Mutating a minibinder against a cell wall hydrolase

The target was a cell wall hydrolase from Gammaproteobacteria: MKYATKQPPQHLTLFNFQRSQYFFLLLCSSLLGNPAFAGQSSEQKHIEKELRCLALNVYFEARGEKAEGQLAVALVTMNRMKSRHYPNSVCGVVWQKRQFSWTHDGKSDRPTDMRAWKLARKIARVTYQGYNRLSAHSRKALDLTKGALHFYAPNLASPYWAEVHSVTRVIGRHVFLTGRS

The starting minibinder was: MSKKGQFLQRFLDILIEIFENSKLMYKQDELLAELEEAAKDDEELKKAYKELKGYWELIRPIFEGD

Co-folded model of the target and the binder:
């Protein structure tokens, strides 16, 4: 693959920029007792990790779906995170044992379809940010899945556990289900 | 359904229609104006409208191509 050559030539493109930026950044760091240009805060690093986990799950579970279906899959992860029966972080929910086959199927967890990956990241950002900005009432009212905690693709599987849950929505190729009725 | 519930359901219905046909994005100002007008005399709906407008700004890029 030729992807190792995607970086610009360091000597030609970055020489003037790198010298100028390097001086500017160092001077700013030296002059501030509270460095505004310090690296990302630990909260920002946590949010970025959460967004990546959410985007990975959307990519692997829903990249063949239209945007509505991708948003719906992302919402299930957020609904689980808020439920007392699941981990209280996005990454905890996504990597919970036996929940999502892509996390344990022995295949690479790196996206290879960059267009689908870009959309999945956009969906993850919107879902995560919207969930944190909306009031609890509005989150419930605007949830495309009507509070679903589970989903499956009936064309690919007929899981026995689906029989004990109530269907809330069908979106694209997925059936969404809430907790035991 | 409550008055606030109907208001939020109207927004959700609009959002779902745009998911079905993203060309309806050209009417976004008209659709938001409809919701703002419905909320003009109700403080609870005004608060809901402000929240929905902020949410709309977050979700809108999904319908905009690269």
């Amino acid at each position: 693959m030729k992807y190792a050559t995607k970086q610009p030539p360091q000597h030609l493109t970055l020489f003037n920029f790198q010298r100028s930026q390097y001086f500017f950044l160092l001077l700013c760091s030296s002059l501030l007792g509270n460095p505004a240009f310090a690296g990302q805060s630990s909260e920002q690093k946590h949010i970025e990790k959460e967004l990546r986990c959410l985007a990975l799950n959307v990519y692997f579970e829903a990249r063949g779906e239209k945007a509505e279906g991708q948003l719906a899959v992302a919402l299930v992860t957020m609904n689980r995170m808020k439920s007392r029966h699941y981990p209280n972080s996005v990454c905890g929910v996504v990597w919970q044992k036996r929940q999502f086959s892509w996390t344990h199927d022995g295949k690479s967890d790196r996206p290879t379809d960059m267009r689908a990956w870009k959309l999945a990241r956009k969906i993850a950002r919107v879902t995560y940010q919207g969930y944190n900005r909306l009031s609890a009432h509005s989150r419930k009212a605007l949830d495309l899945t009507k509070g679903a905690l589970h989903f499956y693709a009936p064309n690919l599987a007929s899981p026995y556990w689906a029989e004990v849950h109530s269907v809330t929505r069908v979106i694209g190729r997925h059936v969404f289900l809430t907790g035991r009725s | 359904m409550s008055k606030k519930g109907q208001f939020l359901q109207r927004f959700l219905d609009i959002l779902i229609e745009i998911f079905e046909n993203s060309k309806l994005m050209y009417k976004q100002d008209e659709l938001l104006a409809e919701l703002e007008e419905a909320a003009k005399d109700d403080e609870e709906l005004k608060k809901a409208y402000k929240e929905l407008k902020g949410y709309w700004e977050l979700i809108r890029p999904i319908f905009e191509g690269d």

All structures and binding outcomes here were computed from models, not measured.

The first trial combined L8Q, L12I and E51R, and the predicted effect on binding was strongly unfavorable. In the parent, the best design so far, L8 and L12 on helix 1 rested against target A141 and L142, while E51 on helix 3 hydrogen-bonded to target S135 and S138. The variant could not be placed reliably, so the cause was unclear.

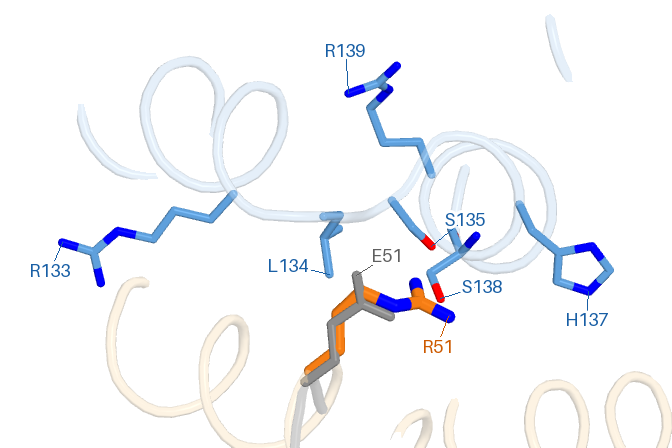
E51R overlaid on the parent's pose near target S135 and S138, with the old side chain gray, the new orange and target residues blue. Throughout, dashed lines are the polar contacts of just the one model drawn; the text counts only contacts that most of the models share.

K50E with E51D appeared beneficial to predicted binding, and this variant became the parent. Neither residue at 50 touched the target steadily. D51 kept the glutamate's contacts with target L134, S135 and S138. Perhaps the shorter acid held them with less freedom to move, but the mutations were not tested separately.

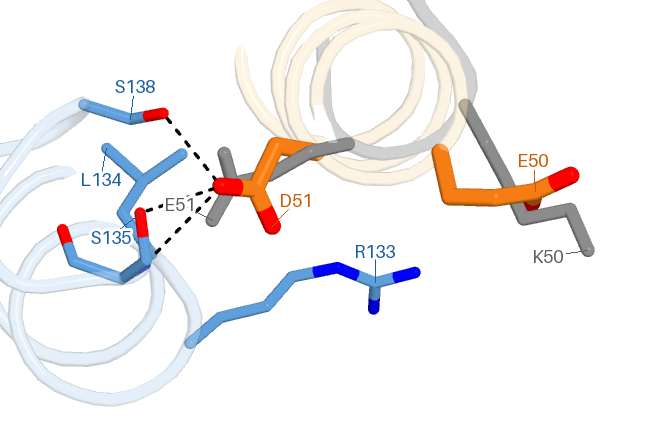
E51D and K50E with target R133, L134, S135 and S138.

Benchmarked against that parent, K4R, D13E and Q28M together ranked higher for predicted binding and were carried forward. R4 hydrogen-bonded to target H137 as lysine had, and the other sites stayed out of contact. The gain may have come from shifts elsewhere: binder L8, L15 and I16 picked up target L142, V126 and E68 respectively, and binder E20 no longer sat near the like-charged E68.

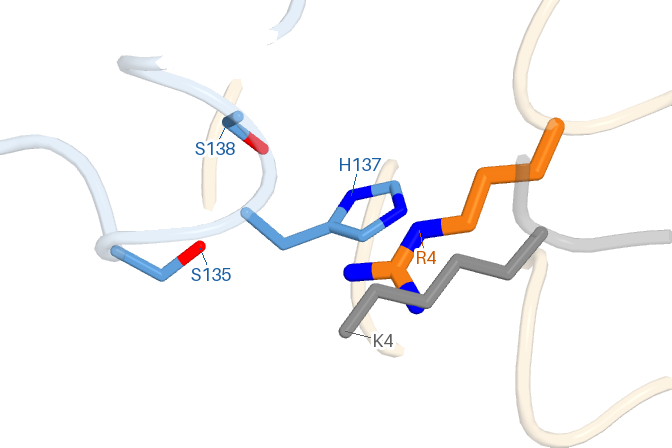
K4R beside target H137.

The computed effect of D51R, L58F and D66N was very unfavorable. In the parent, D51 also formed a salt bridge with target R133. Arginine lost that and the serine hydrogen bonds, and presumably brought repulsion. N66 gave up a salt bridge to target K122, while F58 kept leucine's contacts. Both variants with R51 had now fared badly.

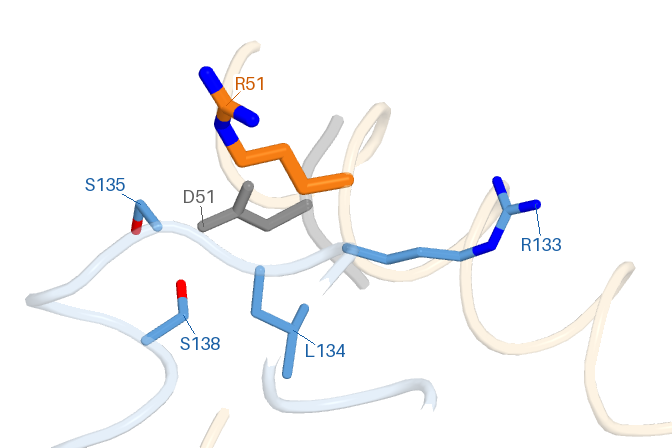
D51R with target R133, S135 and S138.

L12M with L58V appeared inconsequential for predicted binding, so the parent stayed. M12 still lay against target L142 and L144, and V58 against target Q129 and R133, suggesting that both sites accepted other nonpolar shapes. Even the D51 salt bridge disappeared without evident cost.

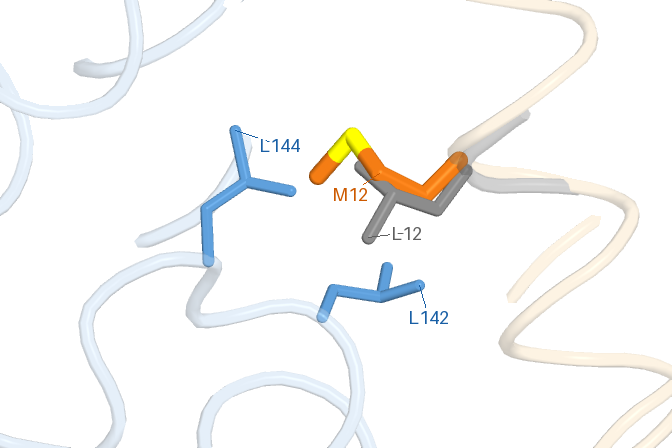
L12M next to target L142 and L144.

Against the parent, D51S with I62G ranked lower for predicted binding. Serine only grazed the residues that aspartate had held, and glycine gave up isoleucine's packing on target K122, R125 and V126. Glycine also tends to loosen helices, so either mutation could have been responsible.

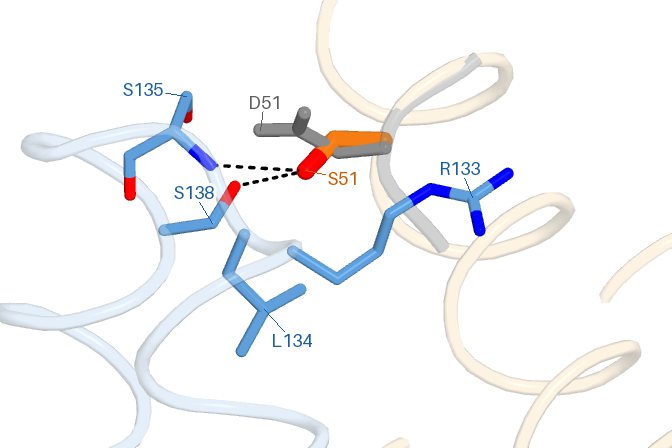
D51S with target L134, S135 and S138.

For F19V, E50D and I59Y, the predicted effect was heavily unfavorable. The ring of F19, on helix 1, had reached target A67, L71, L119, K122, I123 and V126, and valine reached only A67. D50 lost a backbone hydrogen bond to target R133, and Y59 kept target V126 but lost Q129. Emptying the largely hydrophobic site around F19 was the likeliest cause.

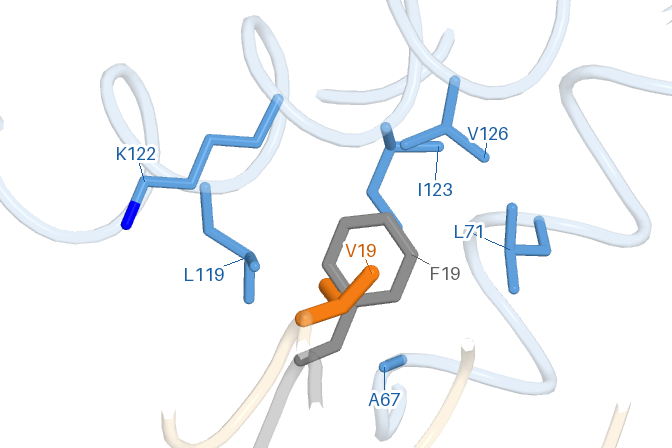
F19V among target A67, L71, L119, K122, I123 and V126.

L8I, L12H and G54K appeared highly detrimental to predicted binding. Positions 8 and 12 both let go of target L142, as did binder F11, plausibly because polar histidine suited that greasy patch poorly. G54 had only brushed target R133, and lysine made no lasting contact there.

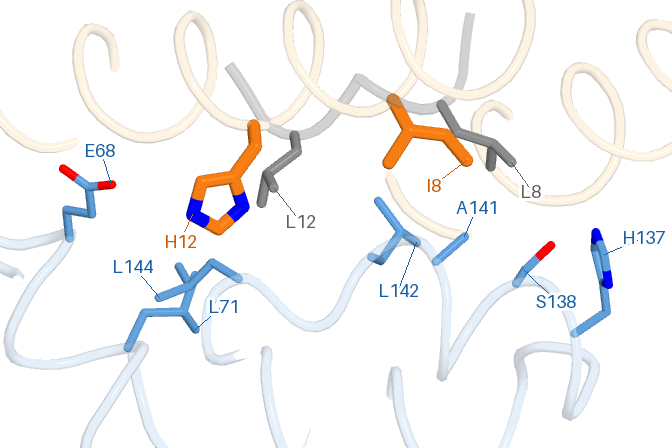
L8I and L12H near target A141, L142 and L144.

Compared with the parent, L8A with L52F ranked about equally for predicted binding. Alanine kept only target A141, but the larger F52 and binder Y55 now packed against target L142. Helix 3 may have covered what helix 1 exposed.

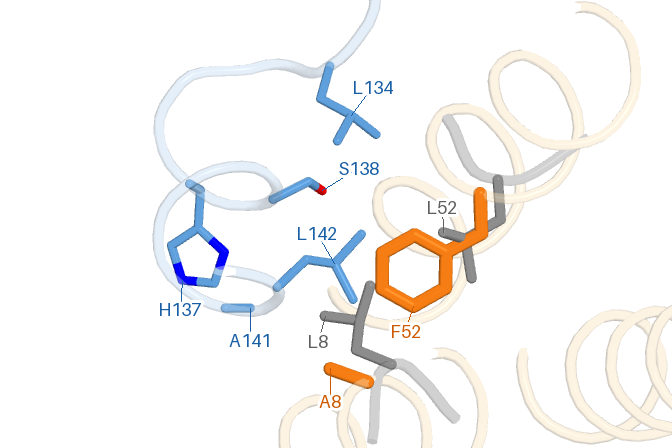
L8A and L52F around target A141 and L142.

The modelled effect of I16F, I59K and I62D was severely unfavorable. I16 had contacted target E68 and L144, and both I59 and I62 had lain against target V126. No dependable pose emerged, although placing charges against that valine would be expected to cost hydrophobic contact.

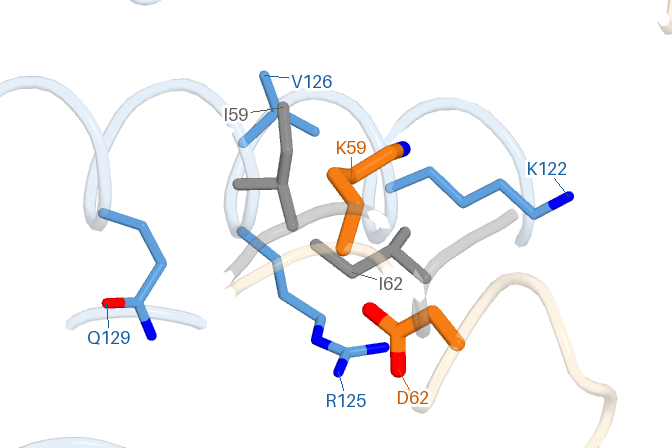
I62D and I59K overlaid on the parent's pose near target K122, R125, V126 and Q129.

L8Q, A38E and K47E appeared to make little difference to predicted binding. Glutamine kept leucine's packing on target A141 and L142 and hydrogen-bonded to target H137 and S138, while 38 and 47 stayed off the interface. This suggested that L8Q alone had not caused the first trial's result.

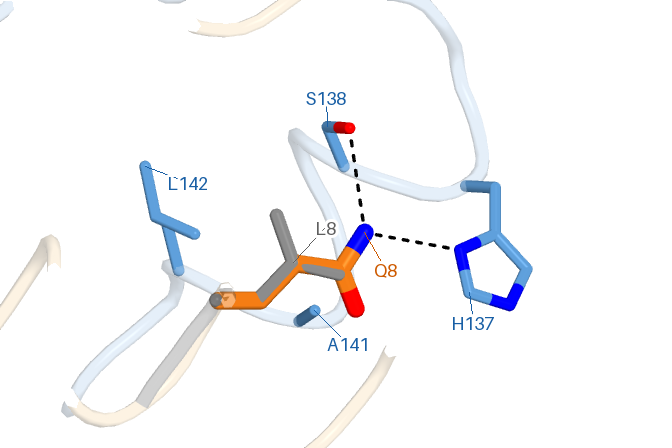
L8Q with target H137, S138, A141 and L142.

Set against the parent, E20V, Y55F and D66G ranked about level for predicted binding. V20 and F55 lost hydrogen bonds to the backbones of target A67 and V126, but the ring at 55 still covered target Q129, G130 and L134. G66 traded its salt bridge for backbone hydrogen bonds to target K118 and K122. Those original polar contacts seemed dispensable.

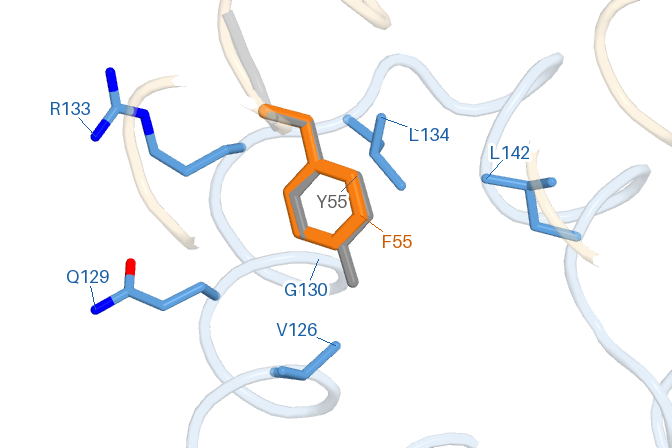
Y55F with target V126, Q129, G130 and L134.

The predicted effect of Y55N with I59L was unfavorable. Asparagine kept only target L134, and L59 retained target V126 but lost Q129. Since phenylalanine had been tolerated at 55, the ring probably mattered more than the hydroxyl, lying flat where target G130 left room. I59L may also have contributed.

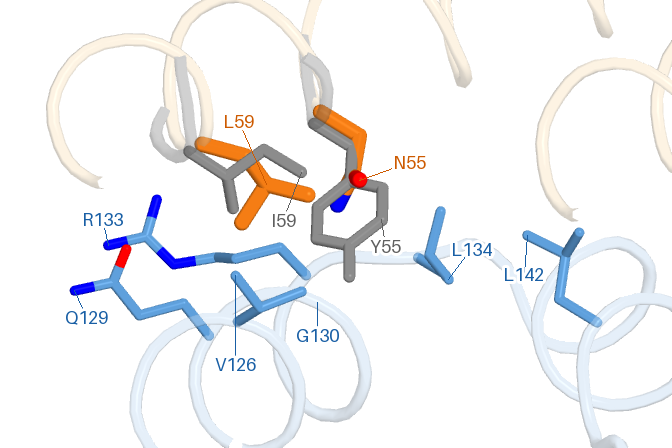
Y55N and I59L with target V126, Q129, G130 and L134.

R4F with L8Y appeared neutral for predicted binding. F4 lost the hydrogen bond to target H137 but still leaned on it. Y8 kept leucine's contacts, reached H137 and hydrogen-bonded to target S138, yet the extra contacts brought no net gain.

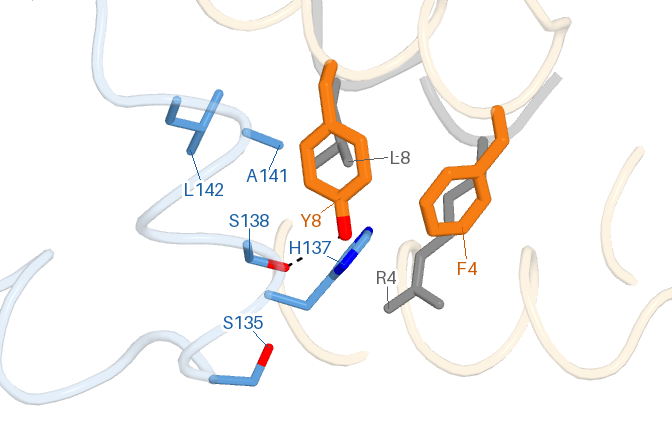
L8Y and R4F near target H137, S138, A141 and L142.

Relative to the parent, F11Y with L58A ranked much the same for predicted binding. Tyrosine preserved the ring's contact with target L142, while alanine kept target R133 and lost Q129. Position 58 apparently needed little bulk.

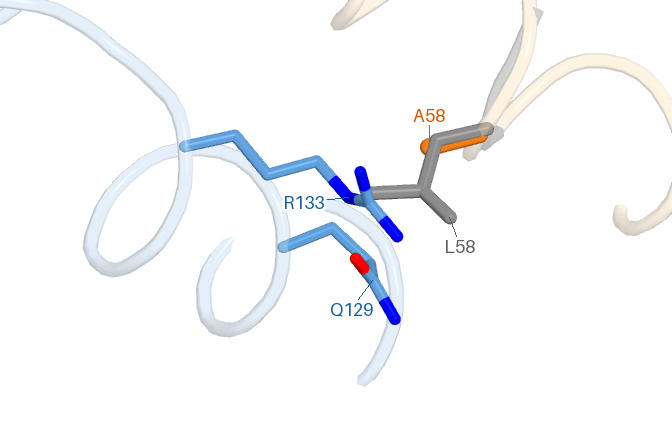
L58A beside target Q129 and R133.

For L8Q with G54N, the computed effect was unfavorable. Q8 hydrogen-bonded to target S138 and touched A141, but this time missed L142, and N54 found no steady partner. Because L8Q had been tolerated before, suspicion fell on G54N. Both replacements of G54 came in poorer variants, hinting that space was tight, though the contacts did not show why.

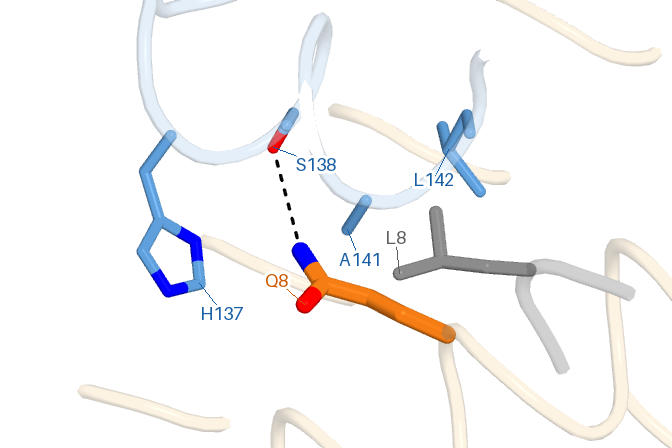
L8Q near target S138, A141 and L142.

R4S with L15D appeared detrimental to predicted binding. Short S4 hardly reached target H137, and D15 gave up leucine's packing on target V126. An acid beside that nonpolar surface was a plausible cause, but the lost contact at 4 could also have counted.

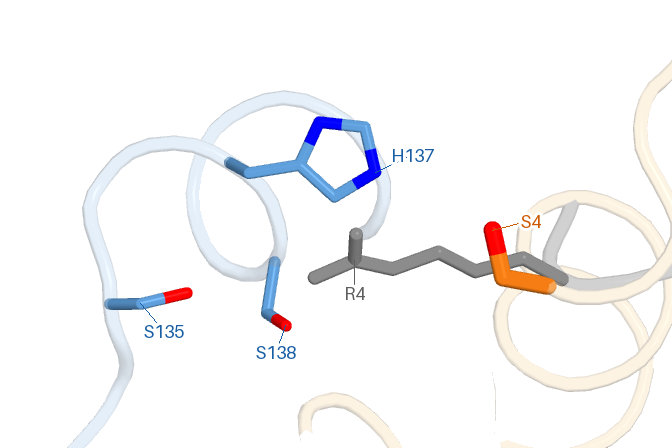
R4S near target H137.

The best design came from the third trial, carried K4R, D13E, Q28M, K50E and E51D, and ranked far above the start for predicted binding: MSKRGQFLQRFLEILIEIFENSKLMYKMDELLAELEEAAKDDEELKKAYEDLKGYWELIRPIFEGD

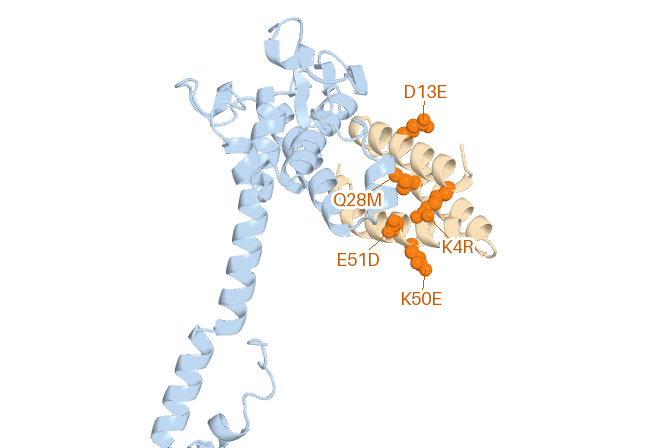
The final complex, with the target pale blue, the binder pale orange and mutated side chains as orange spheres.

So what did this target want? Bearing in mind that mutations always came in groups, the predictions favored a large aromatic at binder position 19, in the site around target L71, L119 and I123, and a ring at 55 over target G130 and L134. They favored nonpolar residues at 15, 59 and 62 against target V126, and at 11 and 12 against target L142. At 51 they favored an acid, aspartate in the best design, hydrogen-bonding to target S135 and S138. Positions 8 and 58 accepted varied side chains, and 4 accepted arginine or phenylalanine against target H137. The predictions argued against arginine at 51, charges facing V126, shrinking 19, 55 or 62, and, more tentatively, replacing G54.